What a Pedobacter DUF2442 domain asks of a nanobody

The target is a DUF2442 domain-containing protein from Pedobacter, and the chain shown may be one domain of it: MQSFEITHWGKQILVIPLGKMEFKLYYNDELIASITNQLNAGRSYWSSPNLDASEANLLGSIITSKLY

The starting binder is a nanobody, with residues numbered sequentially along the chain: EVQLVESGGGVVQPGGSLRLSCAASGSIEGVLARAWYRQAPGKQRELVALILRSGNTDSADSVKGRFTISRVNAKDTVYLQMNSLRPEDTALYYCYMAMRYRGEVYDYWGQGTLVTVSS

Structure prediction before any mutation:
Amino acid sequence: MQSFEITHWGKQILVIPLGKMEFKLYYNDELIASITNQLNAGRSYWSSPNLDASEANLLGSIITSKLY
Amino acid sequence: EVQLVESGGGVVQPGGSLRLSCAASGSIEGVLARAWYRQAPGKQRELVALILRSGNTDSADSVKGRFTISRVNAKDTVYLQMNSLRPEDTALYYCYMAMRYRGEVYDYWGQGTLVTVSS
């Protein structure tokens, strides 16, 4: 379980893990989104109450590339 | 080199309160966040509460309104005030710090302090 930074929307965003493939994203010490990896019908996808589906999946792919 | 040391764990009845402390030794320049995580038996480690460099705080939904993270600005100590404790709060509580060094984020963990909520 590790924290990291990503650059997205021209911003340096701090990614903090919650556990269970859930993350909180912070910019300038403000929470900008929560994001979760979920399974539906055996397929992995990313979702967020703060972002639409296309943004959530884009951020999820960036997060995945930082983990692996 | 940074070391984190927790204290304040113990046994408490449901509805009770505890205050955990986490002291950091060494340089904390570059700190991005201080936090508490917990791990109950047979479960994954999960975030409880965090405090950012500015003093802004955030917490897990399961503890909102009951747990408060705080920091004394002149000291390298972070606290977790736990009120209205429930049996499901029983866990090993870990102090955590995320710190930036040379463009990378490093994670530091304490050894954990046990909190048991039982009648």

Every structure and binding effect described here is computed, not measured at the bench.

Is binding impaired by aspartate in place of Ser59? This serine sits in CDR2 of the binder, where it makes only slight contact with the target's Lys24.

Result: No, predicted binding is preserved at about the same level, and the starting design remains the best design so far. Asp59 still makes only slight contact with Lys24. An acid near a lysine sounds promising, but this one probably engages it too weakly for the opposite charge to matter.

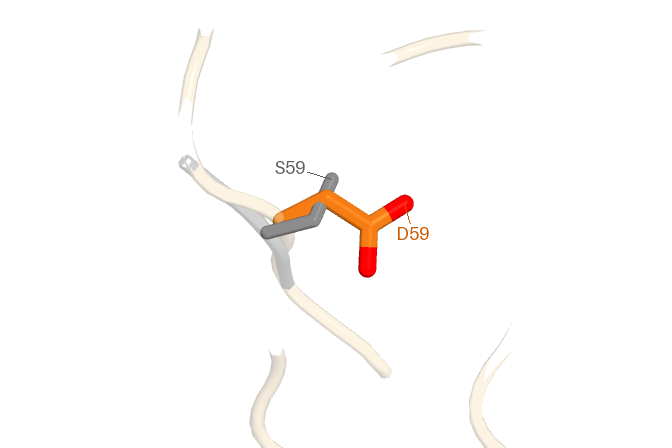
Close-up of aspartate in place of Ser59, with the old side chain in gray and the new one in orange; no target residue, which would be blue, is close enough to be drawn. In every panel, a dashed line is a polar contact in that particular model; the description keeps to bonds found in a majority of the models.

I wonder if you could help me understand the effect of asparagine in place of Asp107 on how well the nanobody recognises the target. Asp107, in CDR3, lies against the target's Gln2, and its side chain hydrogen-bonds to the backbone of Ser3.

Result: Recognition is predicted to improve, and this mutant becomes the best design so far. Asn107 keeps both contacts. Nearby, binder Tyr96 adds a side-chain hydrogen bond to the backbone of Ser3, while Val105 loses its touch on Ser3. Asparagine is close to aspartate in size but carries no charge, which may suit the neutral, polar Gln2 and Ser3 better.

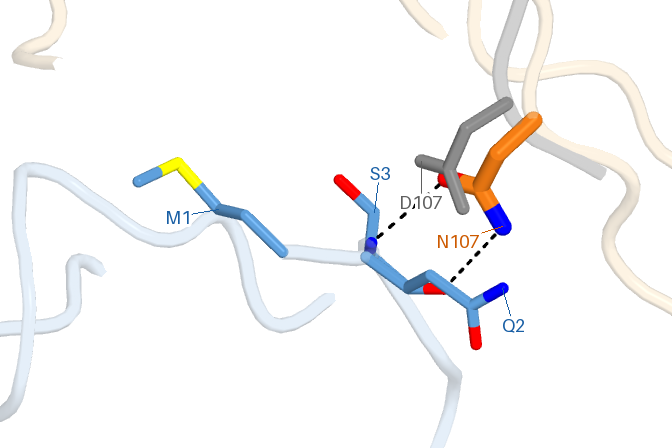
Close-up of asparagine in place of Asp107, with the target's Met1, Gln2 and Ser3.

Is the mutant with histidine in place of Leu52 worth pursuing for binding? Leu52 is a CDR2 residue that rests against the target's Tyr26 and Asp29.

Result: No, it is predicted to bind worse, and the substitution is dropped. His52 reaches the same two residues, and binder Arg53 even gains a salt bridge with Asp29. However, Leu47 loses its backbone pairing with the target's Leu18, and Leu50 loses Ile16 and Tyr26. A likely reason is that histidine is more polar than leucine and makes a poorer greasy partner for Tyr26.

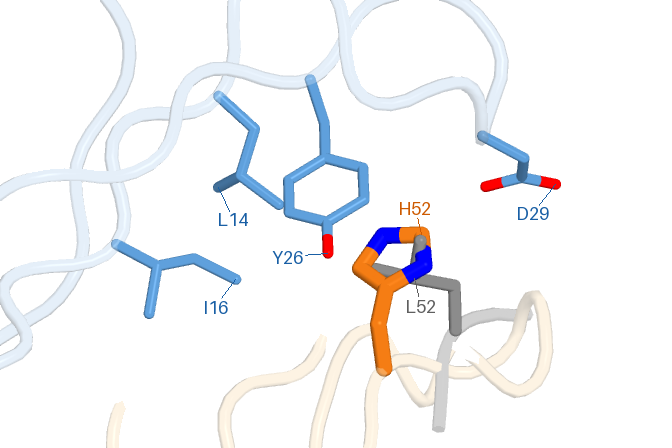
Close-up of histidine in place of Leu52, with the target's Leu14, Ile16, Tyr26 and Asp29.

Would you kindly tell me whether the mutant with glycine in place of Ser54 and glutamine in place of Met99 is a gain or a loss for binding, in your view? Ser54, in CDR2, contacts the target's Asp29 through hydrogen bonds from both its backbone and its side chain. Met99, in CDR3, has no steady contact with the target.

Result: Seemingly neither; the prediction is a wash, and the best design so far stands. Gly54 keeps the backbone hydrogen bond to Asp29, and the backbones of Gly55 and Asn56 add their own. Leu50 loses its contact with Ile16, and Gln99 still has no steady partner. The neighbours' new hydrogen bonds may make up for the missing serine side chain.

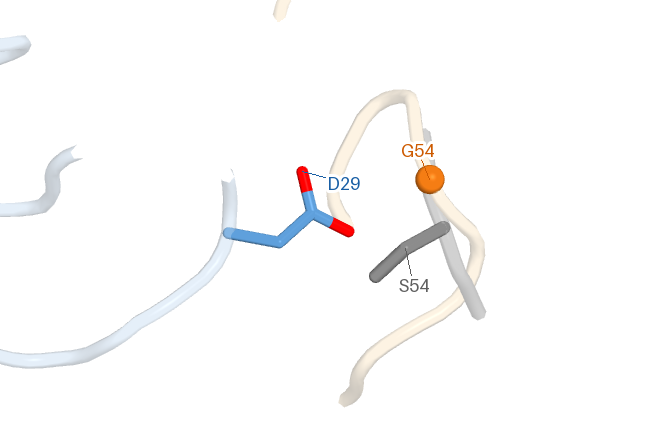
Close-up of glycine in place of Ser54 in the mutant that also changes Met99, with the target's Asp29.

Does the mutant with only glycine in place of Ser54 show enhanced affinity over the best design so far? The contacts at stake are the same: a backbone and a side-chain hydrogen bond to the target's Asp29.

Result: No, the predicted affinity is comparable, and the substitution is not carried forward. Again Gly54 keeps its backbone hydrogen bond, and Gly55 and Asn56 each contribute one to Asp29. This suggests that the serine side chain is dispensable here, perhaps because backbone groups can satisfy the same acid.

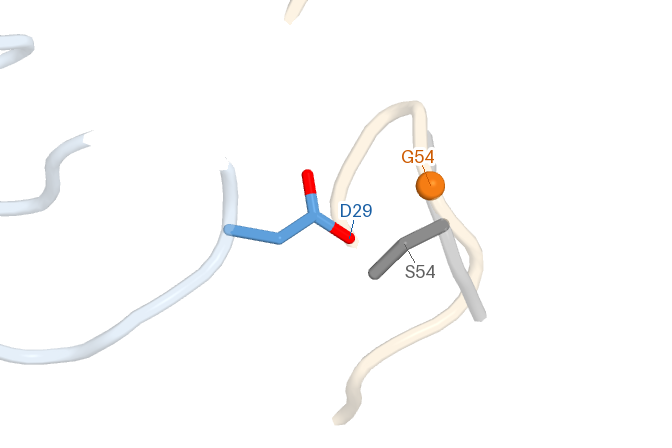
Close-up of glycine in place of Ser54 as a single substitution, with the target's Asp29.

Is a mutant with phenylalanine in place of Leu52 and threonine in place of Asp58 something I'd regret ordering, binding-wise? Leu52 lies against the target's Tyr26 and Asp29. Asp58, also in CDR2, forms a salt bridge with Lys24 and a hydrogen bond with Tyr26.

Result: Probably; binding is predicted to get much worse, and neither substitution is kept. Phe52 still touches Tyr26 and Asp29, but Thr58 has only a slight contact with Tyr26 and none with Lys24. Leu50 also loses Tyr26, and Asn56 loses its hydrogen bond to the backbone of Asp29. Threonine carries no charge to answer Lys24, which may explain part of the loss, though the pair cannot be untangled here.

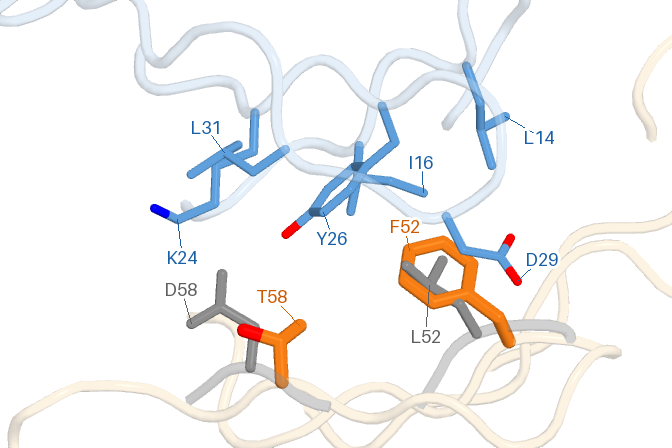
Close-up of phenylalanine in place of Leu52 and threonine in place of Asp58, with target residues including Lys24, Tyr26 and Asp29.

Is binding impaired by isoleucine in place of Asp58? This substitution comes alone, at the position that forms the salt bridge with the target's Lys24 and the hydrogen bond with Tyr26.

Result: Yes, severely impaired by prediction, so Asp58 stays. The model finds no placement of this mutant on the target that can be trusted, so there are no new contacts to read. Isoleucine can neither pair with a lysine's charge nor hydrogen-bond through its side chain, and that is the likely problem.

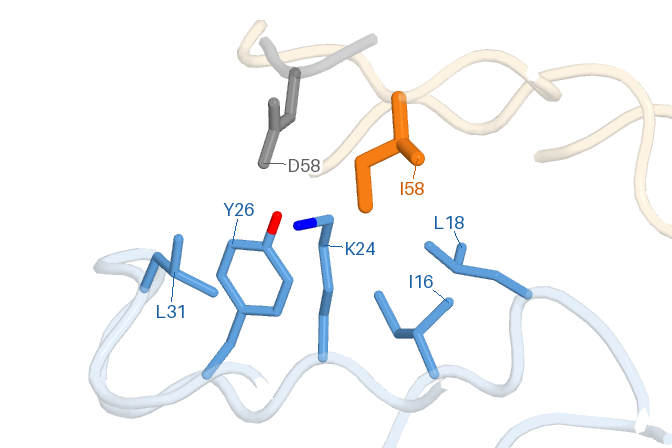
Close-up of isoleucine in place of Asp58, with target residues including Lys24 and Tyr26.

I wonder if you could help me understand the effect of tyrosine in place of Leu50, together with serine in place of Ala98, on how well the nanobody recognises the target. Leu50, in CDR2, rests against the target's Ile16 and Tyr26. Ala98, in CDR3, makes a slight contact with Ser3.

Result: Recognition is predicted to suffer badly, and the best design so far is unchanged. No reliable placement emerges, so the contacts cannot say why. Tyrosine is bulkier than leucine and may not fit beside Ile16 and Tyr26, but the serine change has not been tested separately.

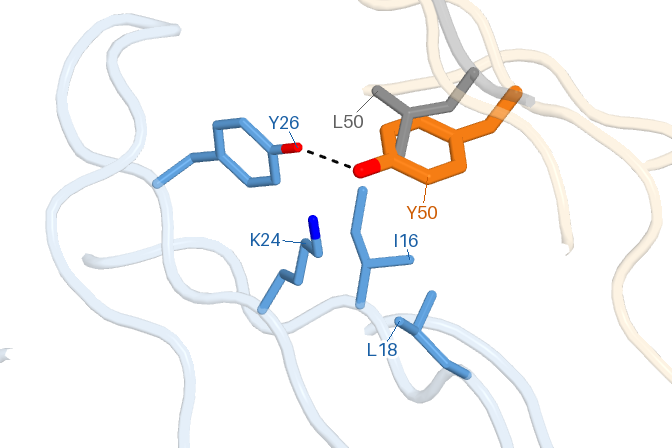
Close-up of tyrosine in place of Leu50, with target residues including Ile16 and Tyr26.

Is the mutant with proline in place of Asn56 and histidine in place of Tyr96 worth pursuing for binding? The Asn56 side chain, in CDR2, hydrogen-bonds to the backbone of the target's Asp29. Tyr96, in CDR3, hydrogen-bonds to both the side chain and the backbone of Ser3.

Result: Yes, it is predicted to bind better, and both substitutions are carried forward in the new best design so far. Pro56 lies against Asp29, while His96 keeps only a slight contact with Ser3. Elsewhere, Asn107 gains a hydrogen bond to Gln2 and a contact with Ser3, and Arg45 reaches Met1. Hydrogen bonds are lost at both changed positions, so the benefit may come from proline's rigidity or from the gains around them; the pair leaves this open.

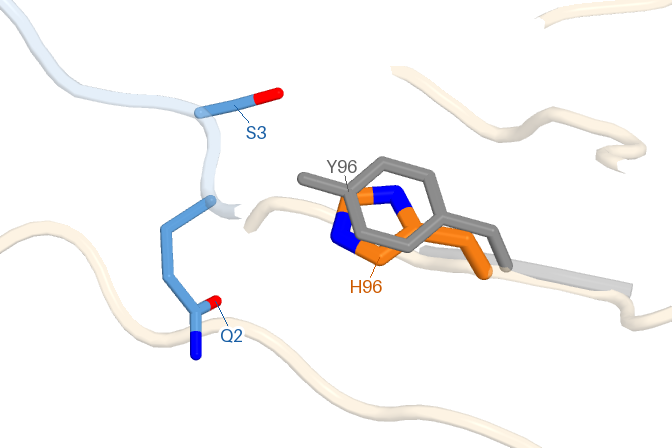
Close-up of histidine in place of Tyr96, with the target's Gln2 and Ser3.

Would you kindly tell me whether the mutant with phenylalanine in place of Leu52 and aspartate in place of Asn107 is a gain or a loss for binding, in your view? Leu52 touches the target's Tyr26 and Asp29. Asn107 contacts Gln2 and Ser3, with side-chain hydrogen bonds to Gln2 and to the backbone of Ser3.

Result: Seemingly a loss, and a large one by prediction; neither substitution is kept. Asp107 still bonds to Ser3 but gives up its hydrogen bond to Gln2. Phe52 holds its contacts, yet Leu50 loses Tyr26 and Ser54 loses its backbone hydrogen bond to Asp29. The larger phenylalanine may crowd its neighbours, but the two effects cannot be separated.

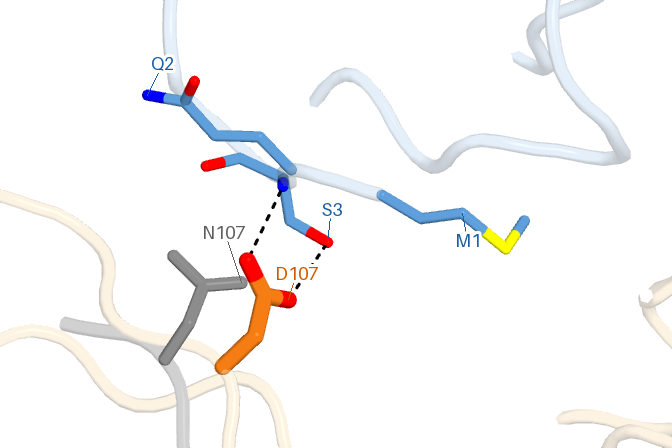
Close-up of aspartate in place of Asn107, with the target's Met1, Gln2 and Ser3.

Does the mutant with proline in place of Leu32 and isoleucine in place of Leu52 show enhanced affinity over the best design so far? Leu32, in CDR1, rests against the target's Leu14, and Leu52 against Tyr26 and Asp29.

Result: No, the predicted affinity is greatly diminished, and both leucines stay. The model gives no dependable placement, so the contacts offer no explanation. Proline restricts the backbone and could disturb CDR1, but the isoleucine may share the blame.

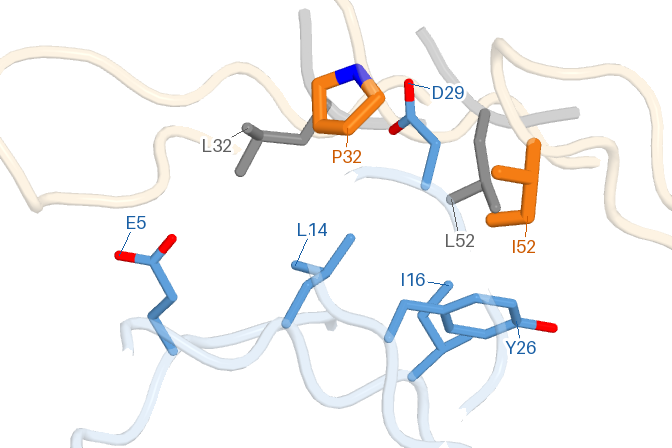
Close-up of proline in place of Leu32 and isoleucine in place of Leu52, with target residues including Leu14, Tyr26 and Asp29.

Is tyrosine in place of Arg100 something I'd regret ordering, binding-wise? Arg100, in CDR3, forms a salt bridge with the target's Glu5.

Result: Probably; binding is predicted to get worse, and Arg100 is retained. Tyr100 still lies against Glu5, but the salt bridge is gone, and Arg45 loses its contact with Met1. The likely reason is that tyrosine has no positive charge to offer the glutamate.

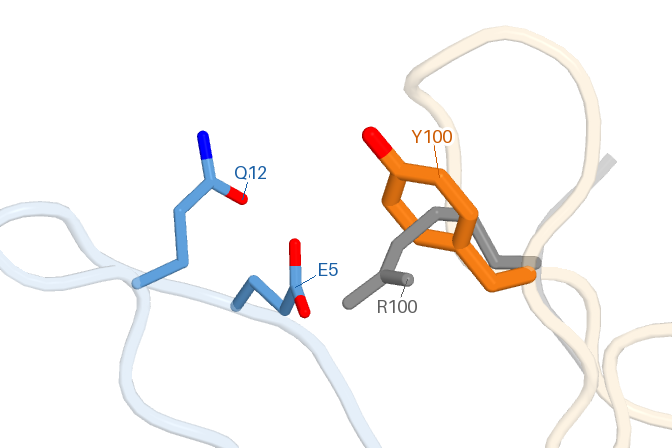
Close-up of tyrosine in place of Arg100, with the target's Glu5 and Gln12.

Is binding impaired by serine in place of Leu52 combined with asparagine in place of Arg100? Together these remove the contact with the target's Tyr26 and Asp29 and the salt bridge with Glu5.

Result: Yes, strongly impaired by prediction, and the best design so far holds. The modelled nanobody sits differently on the target: Ser52 now hydrogen-bonds to Glu22 and Lys24, while Asn100 contacts Pro49 and Asn50. Losing a greasy contact and a charge pair at once may leave too little to hold the original arrangement.

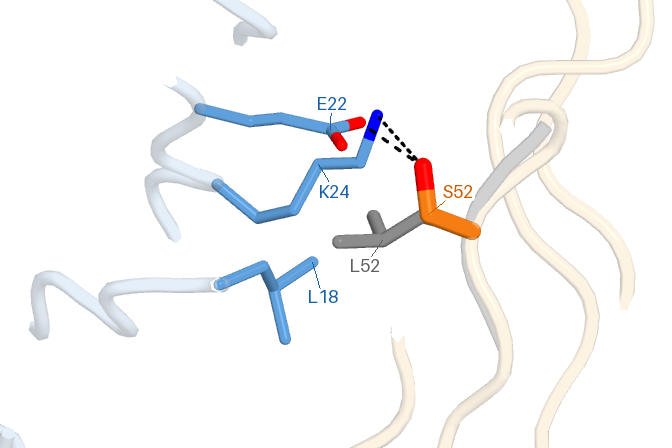
Close-up of serine in place of Leu52, with the old binder laid onto the new pose and the target's Leu18, Glu22 and Lys24.

I wonder if you could help me understand the effect of alanine in place of Asn107 on how well the nanobody recognises the target. Asn107 touches Gln2 and Ser3 and hydrogen-bonds to Gln2 and to the backbone of Ser3.

Result: Recognition is predicted to suffer, and Asn107 stays. Ala107 touches only Gln2. His96 gains a hydrogen bond to Ser3, but Gln44 loses Lys20 and Trp109 loses Met1. Alanine's small side chain cannot hydrogen-bond, which probably accounts for much of the loss.

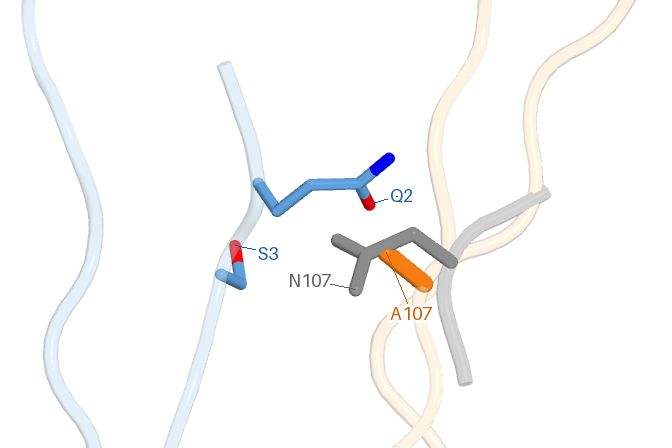
Close-up of alanine in place of Asn107, with the target's Gln2 and Ser3.

Is the mutant with valine in place of Glu104 worth pursuing for binding? Glu104 is in CDR3 but has no steady contact with the target.

Result: Not for binding; it is predicted to be about unchanged, and the substitution is set aside. Val104 has no steady contact either, which fits the flat outcome.

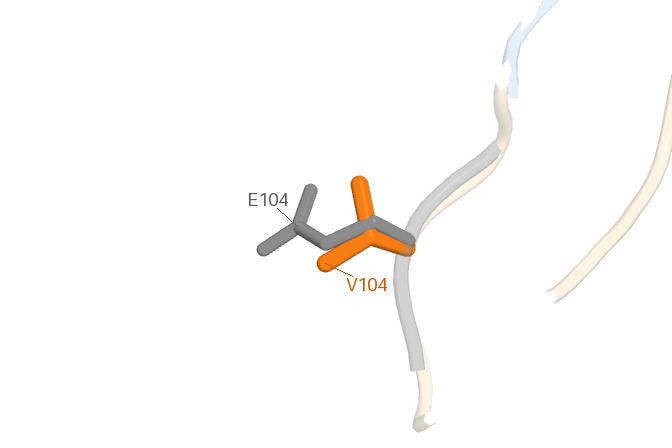
Close-up of valine in place of Glu104; no target residue is close enough to be drawn.

Would you kindly tell me whether the mutant with lysine in place of Leu52 and histidine in place of Asn107 is a gain or a loss for binding, in your view? Leu52 covers the target's Tyr26 and Asp29, and Asn107 holds Gln2 and Ser3.

Result: Seemingly a loss, again a large one by prediction, so neither substitution is adopted. No trustworthy placement is found and no contacts can be compared. Lysine puts a charge where a greasy side chain met Tyr26, a plausible cause, though histidine may contribute as well.

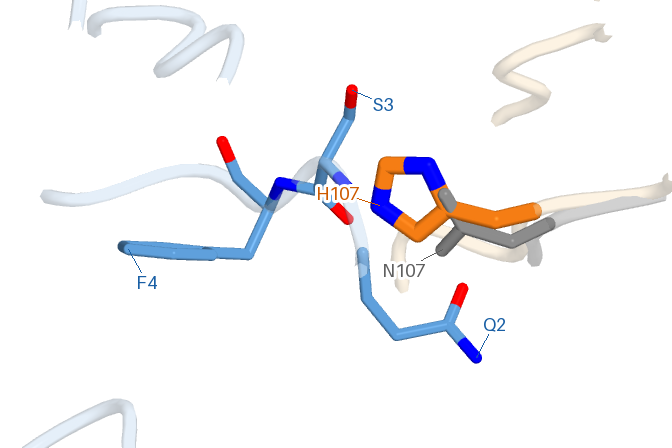
Close-up of histidine in place of Asn107, with the mutant laid onto the earlier design's pose and the target's Gln2, Ser3 and Phe4.

Does the mutant with glycine in place of Ala33 and aspartate in place of Ser54 show enhanced affinity over the best design so far? Ala33, in CDR1, makes slight contact with the target's Leu14 and Ile16. Ser54 hydrogen-bonds to Asp29 through both backbone and side chain.

Result: No, the predicted affinity is diminished, and neither substitution is kept. Asp54 retains the backbone hydrogen bond but loses the side-chain one, and Gly33 has no steady contact. Asp54 also brings a negative charge close to that of Asp29, and their repulsion is a likely part of the cost.

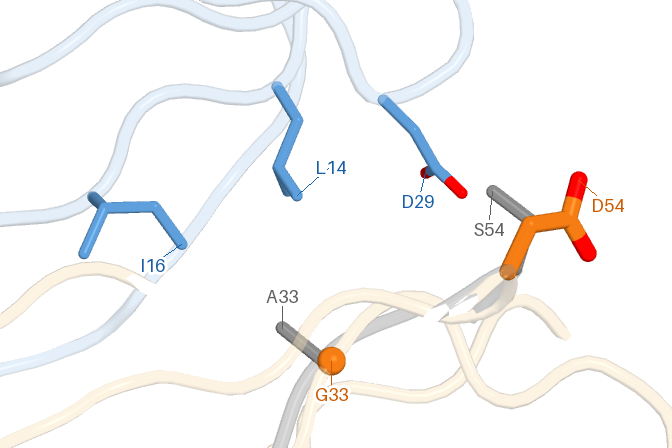
Close-up of glycine in place of Ala33 and aspartate in place of Ser54, with the target's Leu14, Ile16 and Asp29.

The best design overall is therefore the one with asparagine in place of Asp107, proline in place of Asn56 and histidine in place of Tyr96. It is predicted to bind far better than the start, through an interface modelled with moderate confidence: EVQLVESGGGVVQPGGSLRLSCAASGSIEGVLARAWYRQAPGKQRELVALILRSGPTDSADSVKGRFTISRVNAKDTVYLQMNSLRPEDTALYYCHMAMRYRGEVYNYWGQGTLVTVSS

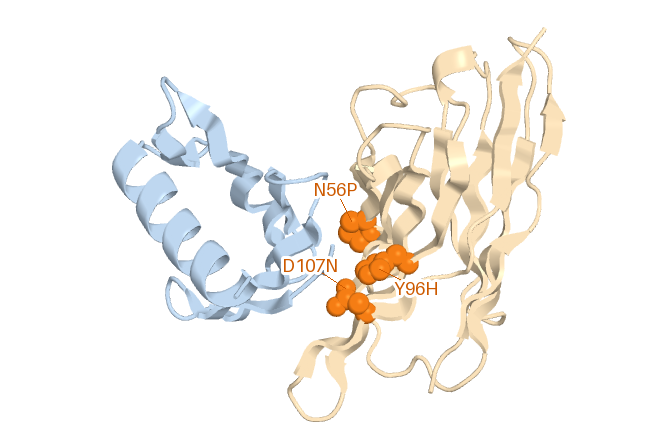
The whole final complex, with the target in pale blue, the nanobody in pale orange and the side chains that differ from the start as orange spheres.

What does this target want from a binder? The predictions favor an acid at position 58 to pair with the target's Lys24, and an arginine at 100 to pair with Glu5. Position 107 favors a neutral side chain that can hydrogen-bond to Gln2 and Ser3: asparagine is predicted to beat both aspartate and alanine, while histidine was tried only alongside another change.

Leucine is the safest choice at 52, against Tyr26 and Asp29. Histidine alone is predicted to weaken binding there, and every other replacement came with a second substitution and a large predicted loss. Leucines at 50 and 32 also look worth keeping, though the evidence comes only from paired changes. Near Asp29, position 54 tolerates serine or glycine, while a second acid there is best avoided. Proline at 56 and histidine at 96 are favored as a pair, with their separate shares unknown. Positions 59 and 104, which have little or no contact with the target, offer little predicted return from the changes tried.